How can a nanobody cover a surface that mixes greasy side chains with charged ones? Burying nonpolar atoms pays only if the shapes fit, and stripping water from a polar group costs energy unless a new partner replaces it. The surface here belongs to a cupin domain-containing protein from Pseudoclavibacter alba. All structures and effects on binding below are computed estimates, and none has been tested by experiment.

Target sequence: MMILTKHETLGTDKSGVRMQLIADASQTGGTATLQRVFLASNEPGASPHVHAYSFEAFFLQNGSMFFLEGECINEVRAGDVVLVPPGVHHAFAAGPCGAEANIVLTPGVERFDYFRLLAEVMEGRRPVGQLKEAGYIYDNVLVESANWEHFLLDHAITGERTEQM

Starting nanobody: QVKLEESGGGSVQAGGSLRLSCAASGHSFEDSYVGWFRQVPGKEREGVARIRVKRGITWYADSVRDRFTISQDNAKNTVYLQMNSLKLEDTAIYYCTLRQSLGGAWAFGSNVWGQGTQVTVSS

Predicted starting complex, target first:
């Protein structure tokens, strides 16, 4: 039995996104990678992307999310579970009251360094080119969806916050 | 880091036009969301217009749709807000903001904000 009670957290109260790194693949014998995400009101989450090898499950704990799956966009609420098979293009963003979700990737991918790099790039401490190369290593390939981009703008889901001034 | 500088504000009579500019230094806009917000003293800041730079996808608040146009000049690393048919209620401080979209919309940092430029519309 393993009880995990403290987690490395990426993001700050000011960023609108916080991610808890619960267990990477090496901690689960390659079986799973576990994360928790907290999105503030109307915060974009993950851009459209795809995993080639792993199934991904999102367990909504609080609030709501909009999910892109293929070209369809659906609202998902607390208590719902989203299942994304390998090869399926997907994205998500927080609804009007924010969102909290537990995320399971199975089989696991040793990928917490990808999110550490992403945080550093977004905070301006590392060159953006390192992130593009890393995406292929960590089975997190970015794709395009004009439908998703239009949806985010139409619903003002941009993460812009006045308190950040 | 990137810094934003707004310019082009000023005073104009109702029905007139102004063009605001937002220039970035330090980094290019490249594949970012750039937006304009405005604030009337004592009120909440409100979104006016946004553009996804490079792709050219735009959004406008209903109160300014068909009167304001957001556009980009990537060679000058500048985004513009053309404001036509200005009304008294358009009087506000206008702020430019930038949010990086690279690596998806995973944004652990904050939006970058400009200092603001005053727009005053008189009768």
């Amino acid at each position: 039995m393993m009880i995990l009670t403290k987690h490395e957290t990426l993001g700050t109260d000011k960023s609108g996104v916080r991610m808890q790194l619960i267990a990477d693949a090496s901690q689960t014998g390659g079986t799973a990678t576990l994360q928790r995400v907290f999105l503030a009101s109307n915060e974009p989450g993950a851009s459209p992307h795809v995993h080639a090898y792993s199934f991904e499950a999102f367990f909504l704990q609080n609030g709501s999310m909009f999910f892109l799956e293929g070209e369809c966009i659906n609202e998902v609420r607390a208590g719902d579970v989203v299942l994304v098979p390998p090869g399926v293009h997907h994205a998500f963003a927080a609804g009007p009251c924010g969102a909290e979700a537990n995320i399971v990737l199975t089989p696991g991918v040793e990928r917490f360094d990808y999110f550490r790099l992403l945080a550093e790039v977004m905070e301006g401490r590392r060159p953006v080119g390192q992130l593009k190369e890393a995406g292929y290593i960590y089975d997190n390939v970015l794709v395009e969806s004009a439908n998703w981009e239009h949806f985010l703008l139409d619903h003002a889901i941009t993460g812009e916050r006045t308190e950040q001034m | 880091q990137v810094k934003l500088e707004e310019s082009g504000g000023g005073s104009v009579q109702a029905g007139g036009s102004l063009r605001l500019s937002c220039a970035a230094s330090g980094h290019s806009f490249e594949d970012s969301y750039v937006g304009w917000f405005r604030q009337v003293p004592g009120k909440e800041r409100e979104g006016v217009a946004r553009i996804r730079v490079k792709r050219g996808i735009t959004w406008y608040a209903d109160s300014v749709r068909d009167r304001f146009t957001i556009s980009q000049d990537n060679a000058k690393n500048t985004v513009y807000l053309q404001m036509n048919s200005l009304k008294l209620e358009d009087t506000a401080i206008y702020y430019c903001t930038l949010r990086q979209s690279l690596g998806g919309a995973w944004a652990f940092g904050s939006n970058v904000w400009g200092q603001g430029t005053q727009v005053t519309v008189s009768s």

Residues are numbered sequentially along each chain, not by an antibody scheme. Each mutant is made from, and compared with, the best design so far, called the incumbent. At first this is the starting nanobody, which the calculation cannot place on the target with confidence.

## Mutant 1: D31Y

Problem. What does D31Y do in the binder's CDR1?

Solution. The calculation shows no preference. Y31 lies against target V128 and hydrogen-bonds to target K132, using both ring and hydroxyl. These plausible contacts bring no overall gain, so the starting design stays.

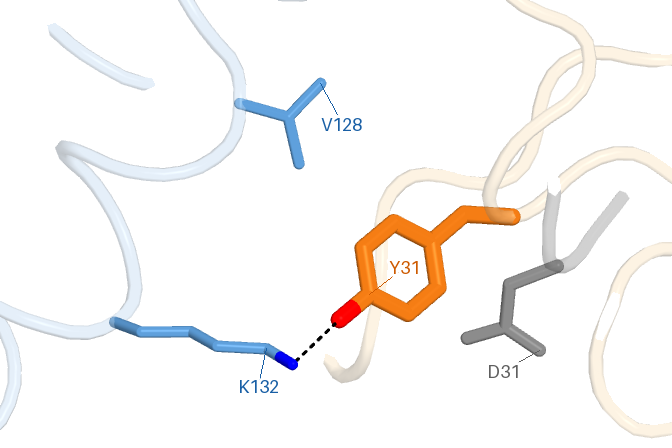
D31Y with target V128 and K132, showing the old side chain in gray, the new one in orange and target residues in blue. The close-ups each come from a single predicted structure, whose polar contacts are dashed; some don't hold up in repeat predictions, and the text doesn't count them.

## Mutant 2: K54R

Problem. Does K54R, an exchange of basic residues in CDR2, matter?

Solution. It is neither favored nor disfavored. R54 keeps the positive charge and finds no lasting partner on the target. The incumbent is unchanged.

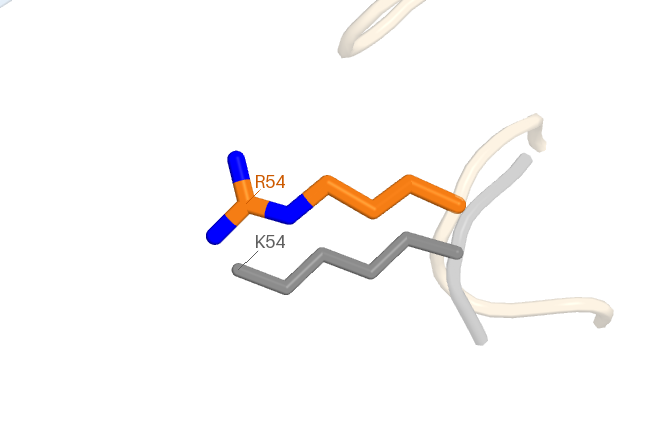
K54R, with no target residue near enough to draw.

## Mutant 3: R52S

Problem. How does the smaller, uncharged side chain of R52S fare in CDR2?

Solution. The calculation favors it, and R52S is carried forward. Where the parent had no reliable placement, S52 now hydrogen-bonds to E149 on a target helix. Arginine might seem the natural partner for glutamate, but a short hydroxyl may let the loop approach more easily.

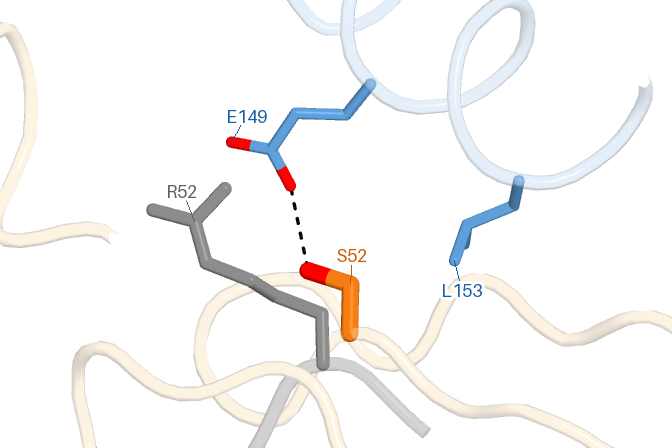
R52S beside target E149 and L153.

## Mutant 4: R55G

Problem. What follows when R55G removes a CDR2 side chain?

Solution. The calculation rates it level with the incumbent, which stays. R55 rests on target E144, A146 and E149 and forms salt bridges with the glutamates, whereas G55 only grazes E149. Elsewhere, binder E30 pairs with target K132 and binder I57 reaches target A146, while binder H27 leaves target G124. The gains may offset the losses, or the salt bridges may be worth little in water.

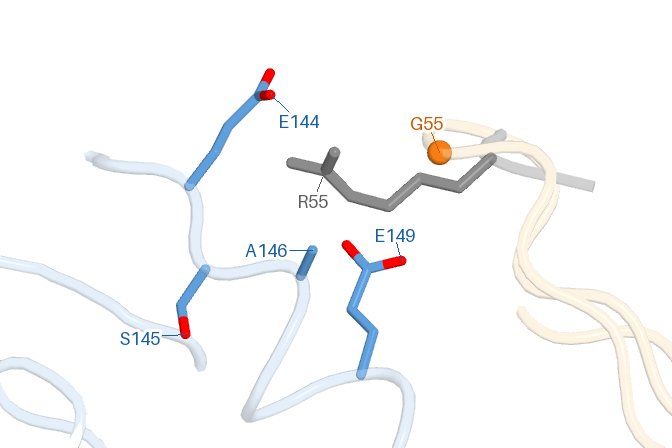
R55G with target E144, A146 and E149.

## Mutant 5: W106P

Problem. What is the effect of W106P in CDR3?

Solution. This mutant is favored and becomes the incumbent. W106 contacts target M19, V37, F92 and F115. P106 gives up F115, keeps the others and adds V17, L39 and G45. Its compact ring probably suits this nonpolar patch on the target's strands while restraining the loop. Binder Y33, I57 and S101 also gain contacts, with target L152, A146 and S47 respectively.

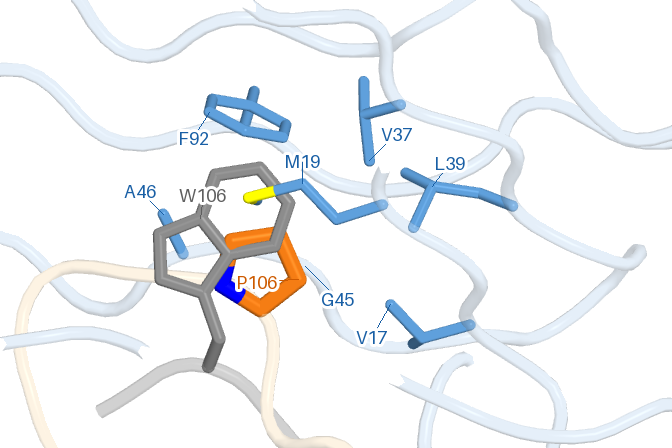
W106P among target V17, M19, V37, L39, G45 and F92.

## Mutant 6: S110R

Problem. How does the design respond to S110R, which adds a charge to CDR3?

Solution. The calculation disfavors it, so S110 stays. Serine only brushes target K14 and S15, while arginine reaches target E123 and hydrogen-bonds to its backbone. Binder N111 trades packing on target G159 for a hydrogen bond, but binder Y33 loses target L152 and binder S101 loses its bond to target S47. The new contact seems to come at the expense of the wider fit.

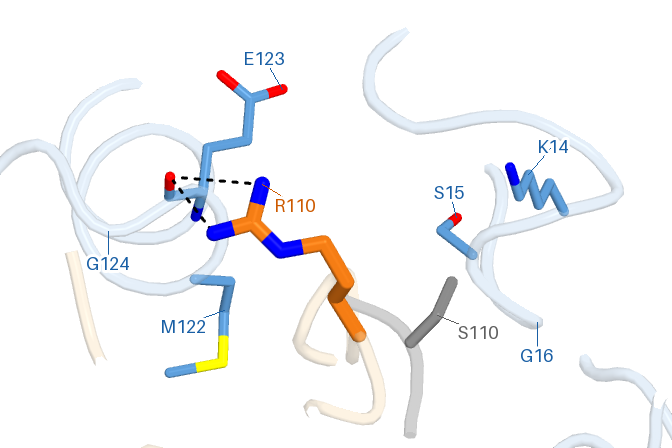
S110R with target K14, S15 and E123.

## Mutant 7: I57A

Problem. What happens when I57A shortens a nonpolar CDR2 residue?

Solution. It is strongly disfavored, and I57 is retained. Isoleucine covers A146, H150 and L153 along a target helix, while alanine hardly reaches H150 and L153. Lost nonpolar burial is the likely cost. New contacts from binder R50 to target T158 and binder Y95 to target M165 do not make up for it.

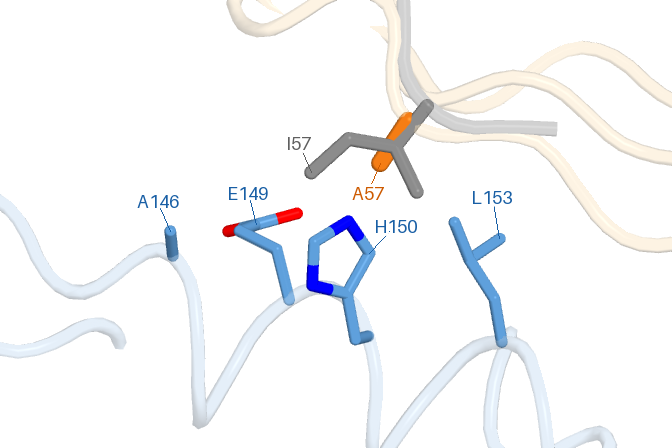
I57A against target A146, H150 and L153.

## Mutant 8: Y33E

Problem. What does Y33E, from aromatic to acidic, do in CDR1?

Solution. The calculation strongly disfavors the mutation, so Y33 stays. Tyrosine hydrogen-bonds to target E149 and lies against E149, L152, L153 and T158. With glutamate, the binder can no longer be placed confidently. Removing the ring and bringing a negative charge toward E149 could both contribute.

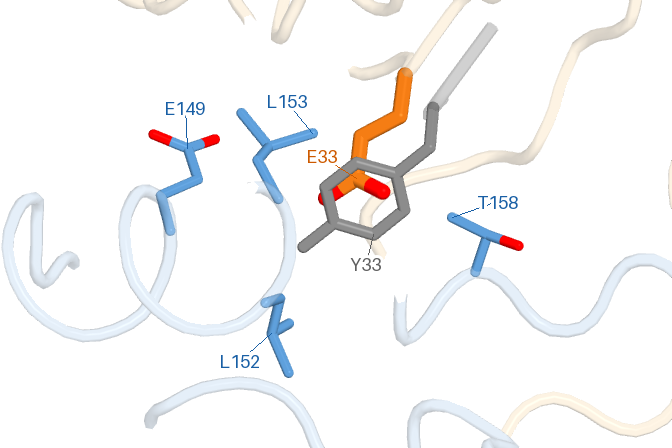
Y33E with target E149, L152, L153 and T158.

## Mutant 9: L102V

Problem. Does the modest trimming of L102V in CDR3 make a difference?

Solution. The calculation favors valine, which joins the incumbent. L102 touches target M122 and L131, and V102 keeps only L131. The backbone of binder G109 gains hydrogen bonds to target S15 and G16, although binder P106 loses target M19 and binder W113 loses target E160. The benefit may lie in how the loop settles, since local packing does not explain it.

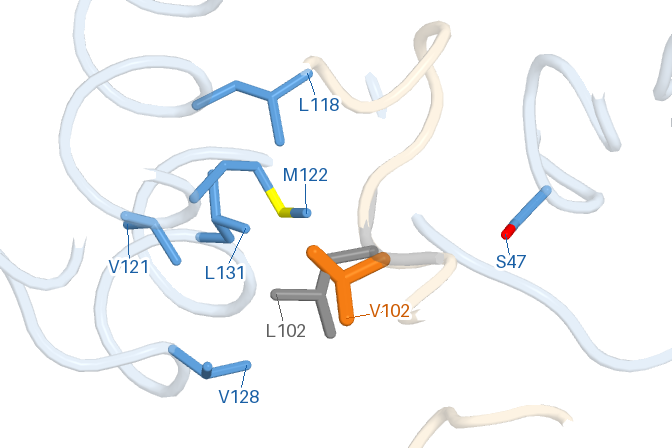
L102V near target M122 and L131.

## Mutant 10: R99H

Problem. How does R99H, near the start of CDR3, compare?

Solution. Histidine is disfavored and is not kept. R99 forms a salt bridge with target E43 and lies against P44 and T158. H99 preserves that packing and adds G159, but offers E43 only a hydrogen bond. Being shorter and mostly neutral, it is probably a poorer partner for the carboxylate. Other contacts shift too, including loss of binder G109's bonds to target S15 and G16.

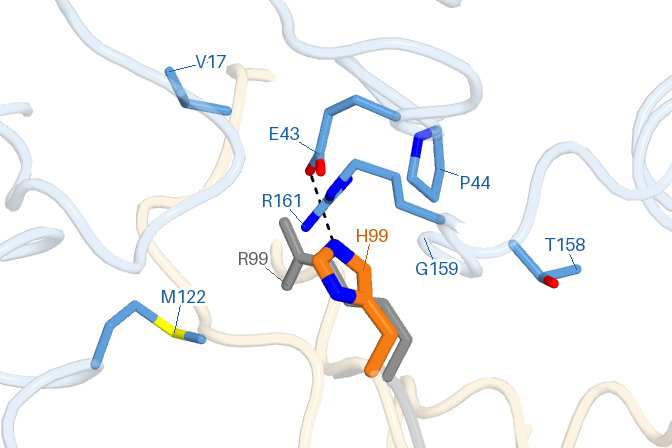
R99H with target E43, P44, T158 and G159.

## Mutant 11: A107S

Problem. What comes of adding a hydroxyl to CDR3 with A107S?

Solution. The calculation sees essentially no difference, so A107 remains. Both residues rest against target M122, and the hydroxyl gains no hydrogen bond to the target. Either small side chain appears to fit.

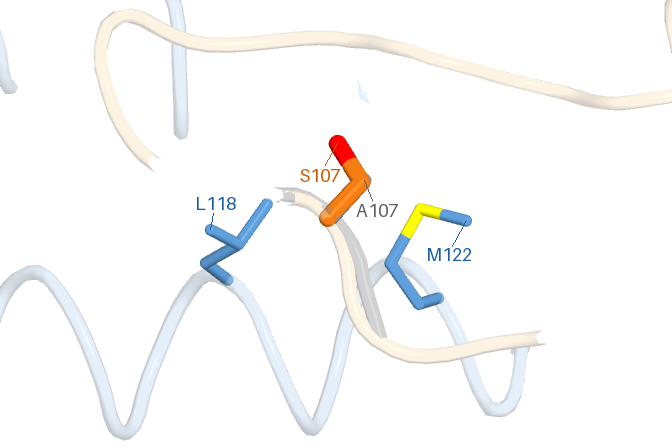
A107S beside target L118 and M122.

## Mutant 12: F108W

Problem. How is the larger ring of F108W received in CDR3?

Solution. It is heavily disfavored, and the incumbent stands. F108 sits among target L10, G11, V17, M19, L118 and A119. W108 loses L10 and M19 and meets S15 and M122 instead. Binder Y33, R50 and I57 also lose contacts with the target helix bearing A146, L152 and L153. The indole may be too large to seat without shifting the binder.

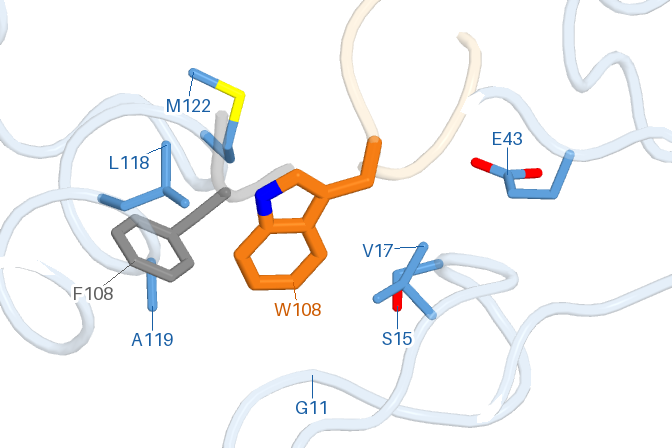
F108W with target G11, S15, V17, L118, A119 and M122, the old binder laid onto the new pose.

## Mutant 13: P106I

Problem. What does P106I do at this CDR3 position?

Solution. The calculation strongly disfavors isoleucine, so proline stays. P106 contacts target V17, L39, G45 and F92, while I106 keeps V17 and F92 and adds M19. Binder R99, V102 and G103 lose contacts with target T158, L131 and S47 respectively. Tryptophan also fares worse than proline here, suggesting that compactness or backbone shape matters beyond nonpolar character.

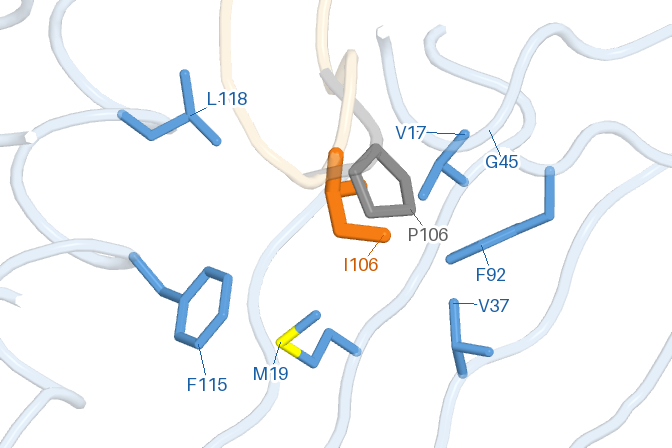
P106I with target V17, M19, G45 and F92.

## Mutant 14: F108L

Problem. What if F108L replaces the CDR3 ring with a branched chain?

Solution. Leucine is favored and is carried forward. It keeps target L10, G11, V17 and A119 but gives up M19 and L118. Binder Y33 gains target P44, while binder G109 loses its bond to target S15. The order of leucine over phenylalanine over tryptophan suggests a nonpolar pocket with limited room.

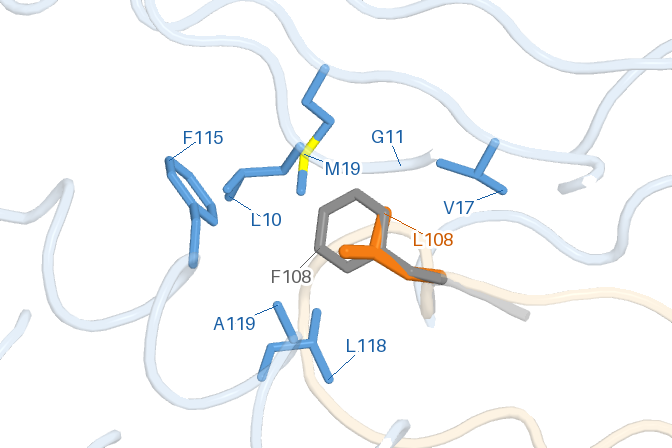
F108L among target L10, G11, V17, M19, L118 and A119.

## Mutant 15: R50K, V102M, G104W

Problem. What is the joint effect of R50K in CDR2 with V102M and G104W in CDR3?

Solution. The combination is strongly disfavored, and none of it is kept. K50 preserves the salt bridge with target E160 but trades L153 and A156 for T158. M102 extends beyond target L131 to V128, K132 and L142. W104 meets nonpolar target residues including M19, V37, F92 and F115, but lacks the backbone hydrogen bonds that G104 makes to target H49, Y114 and N140. Binder Y33 also loses its bond to target E149. Disruption of the glycine turn is a plausible cause, though no mutation is isolated.

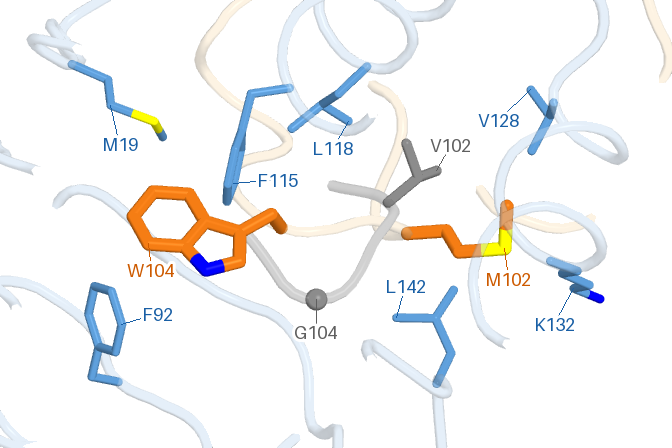
G104W and V102M with target M19, F92, F115, L118, V128, K132 and L142.

## Mutant 16: R55S, R99K, S101I

Problem. How does R55S in CDR2 fare together with R99K and S101I in CDR3?

Solution. The calculation favors the set, and all three are adopted. S55 replaces arginine's salt bridge to target E144 and its helix packing with a hydrogen bond to target E149, which binder Y33 releases. Unlike histidine, K99 keeps the salt bridge with target E43, and it still lies against P44 and T158. I101 meets target P44 as serine did, but with a nonpolar side chain. Binder V102 gains target V128, and binder L108 gains target M19 and a backbone bond to S15. No single mutation can be credited.

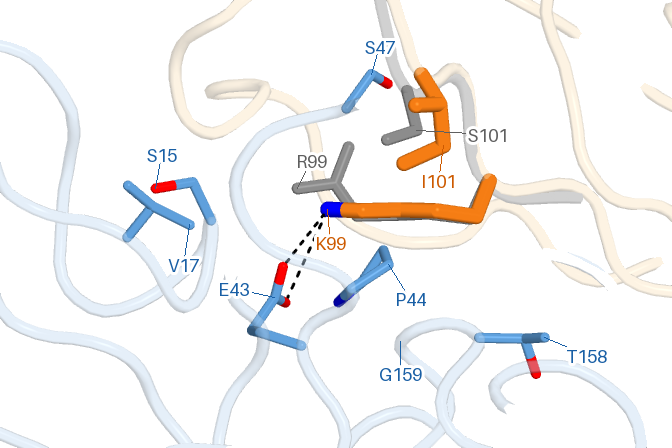
R99K and S101I with target E43, P44, S47 and T158.

## What the target asks of a binder

The best design overall is mutant 16, carrying R52S, R55S, R99K, S101I, L102V, W106P and F108L. The calculation favors it far above the start and predicts its interface with confidence.

Final nanobody: QVKLEESGGGSVQAGGSLRLSCAASGHSFEDSYVGWFRQVPGKEREGVARISVKSGITWYADSVRDRFTISQDNAKNTVYLQMNSLKLEDTAIYYCTLKQIVGGAPALGSNVWGQGTQVTVSS

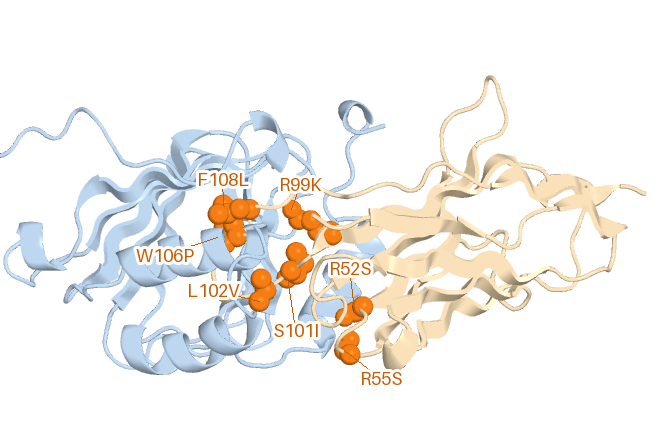
The final complex, with the target in pale blue, the binder in pale orange and side chains that differ from the start as orange spheres.

In CDR3, the predictions favor compact nonpolar residues: P106 against target V17, L39 and F92, L108 against target L10, V17, M19 and A119, and V102 beside target L131. They also favor a long, positive side chain at binder position 99, facing target E43. Binder G104 supplies backbone hydrogen bonds to target H49 and Y114, although it is never mutated alone.

Along the target helix from A146 to L153, the predictions favor keeping the binder's aromatic Y33 and branched I57, with a small hydroxyl at position 52 for target E149. Binder framework residues F37, R45, Y95 and W113 cover the target's tail from E160 to M165, but their importance is untested.

The predictions argue against tryptophan at binder position 106 or 108, isoleucine at 106, glutamate at 33, alanine at 57, histidine at 99 and arginine at 110. Throughout, they favor side chains that fit without disturbing the rest of the interface, even when a larger one would touch more of the target.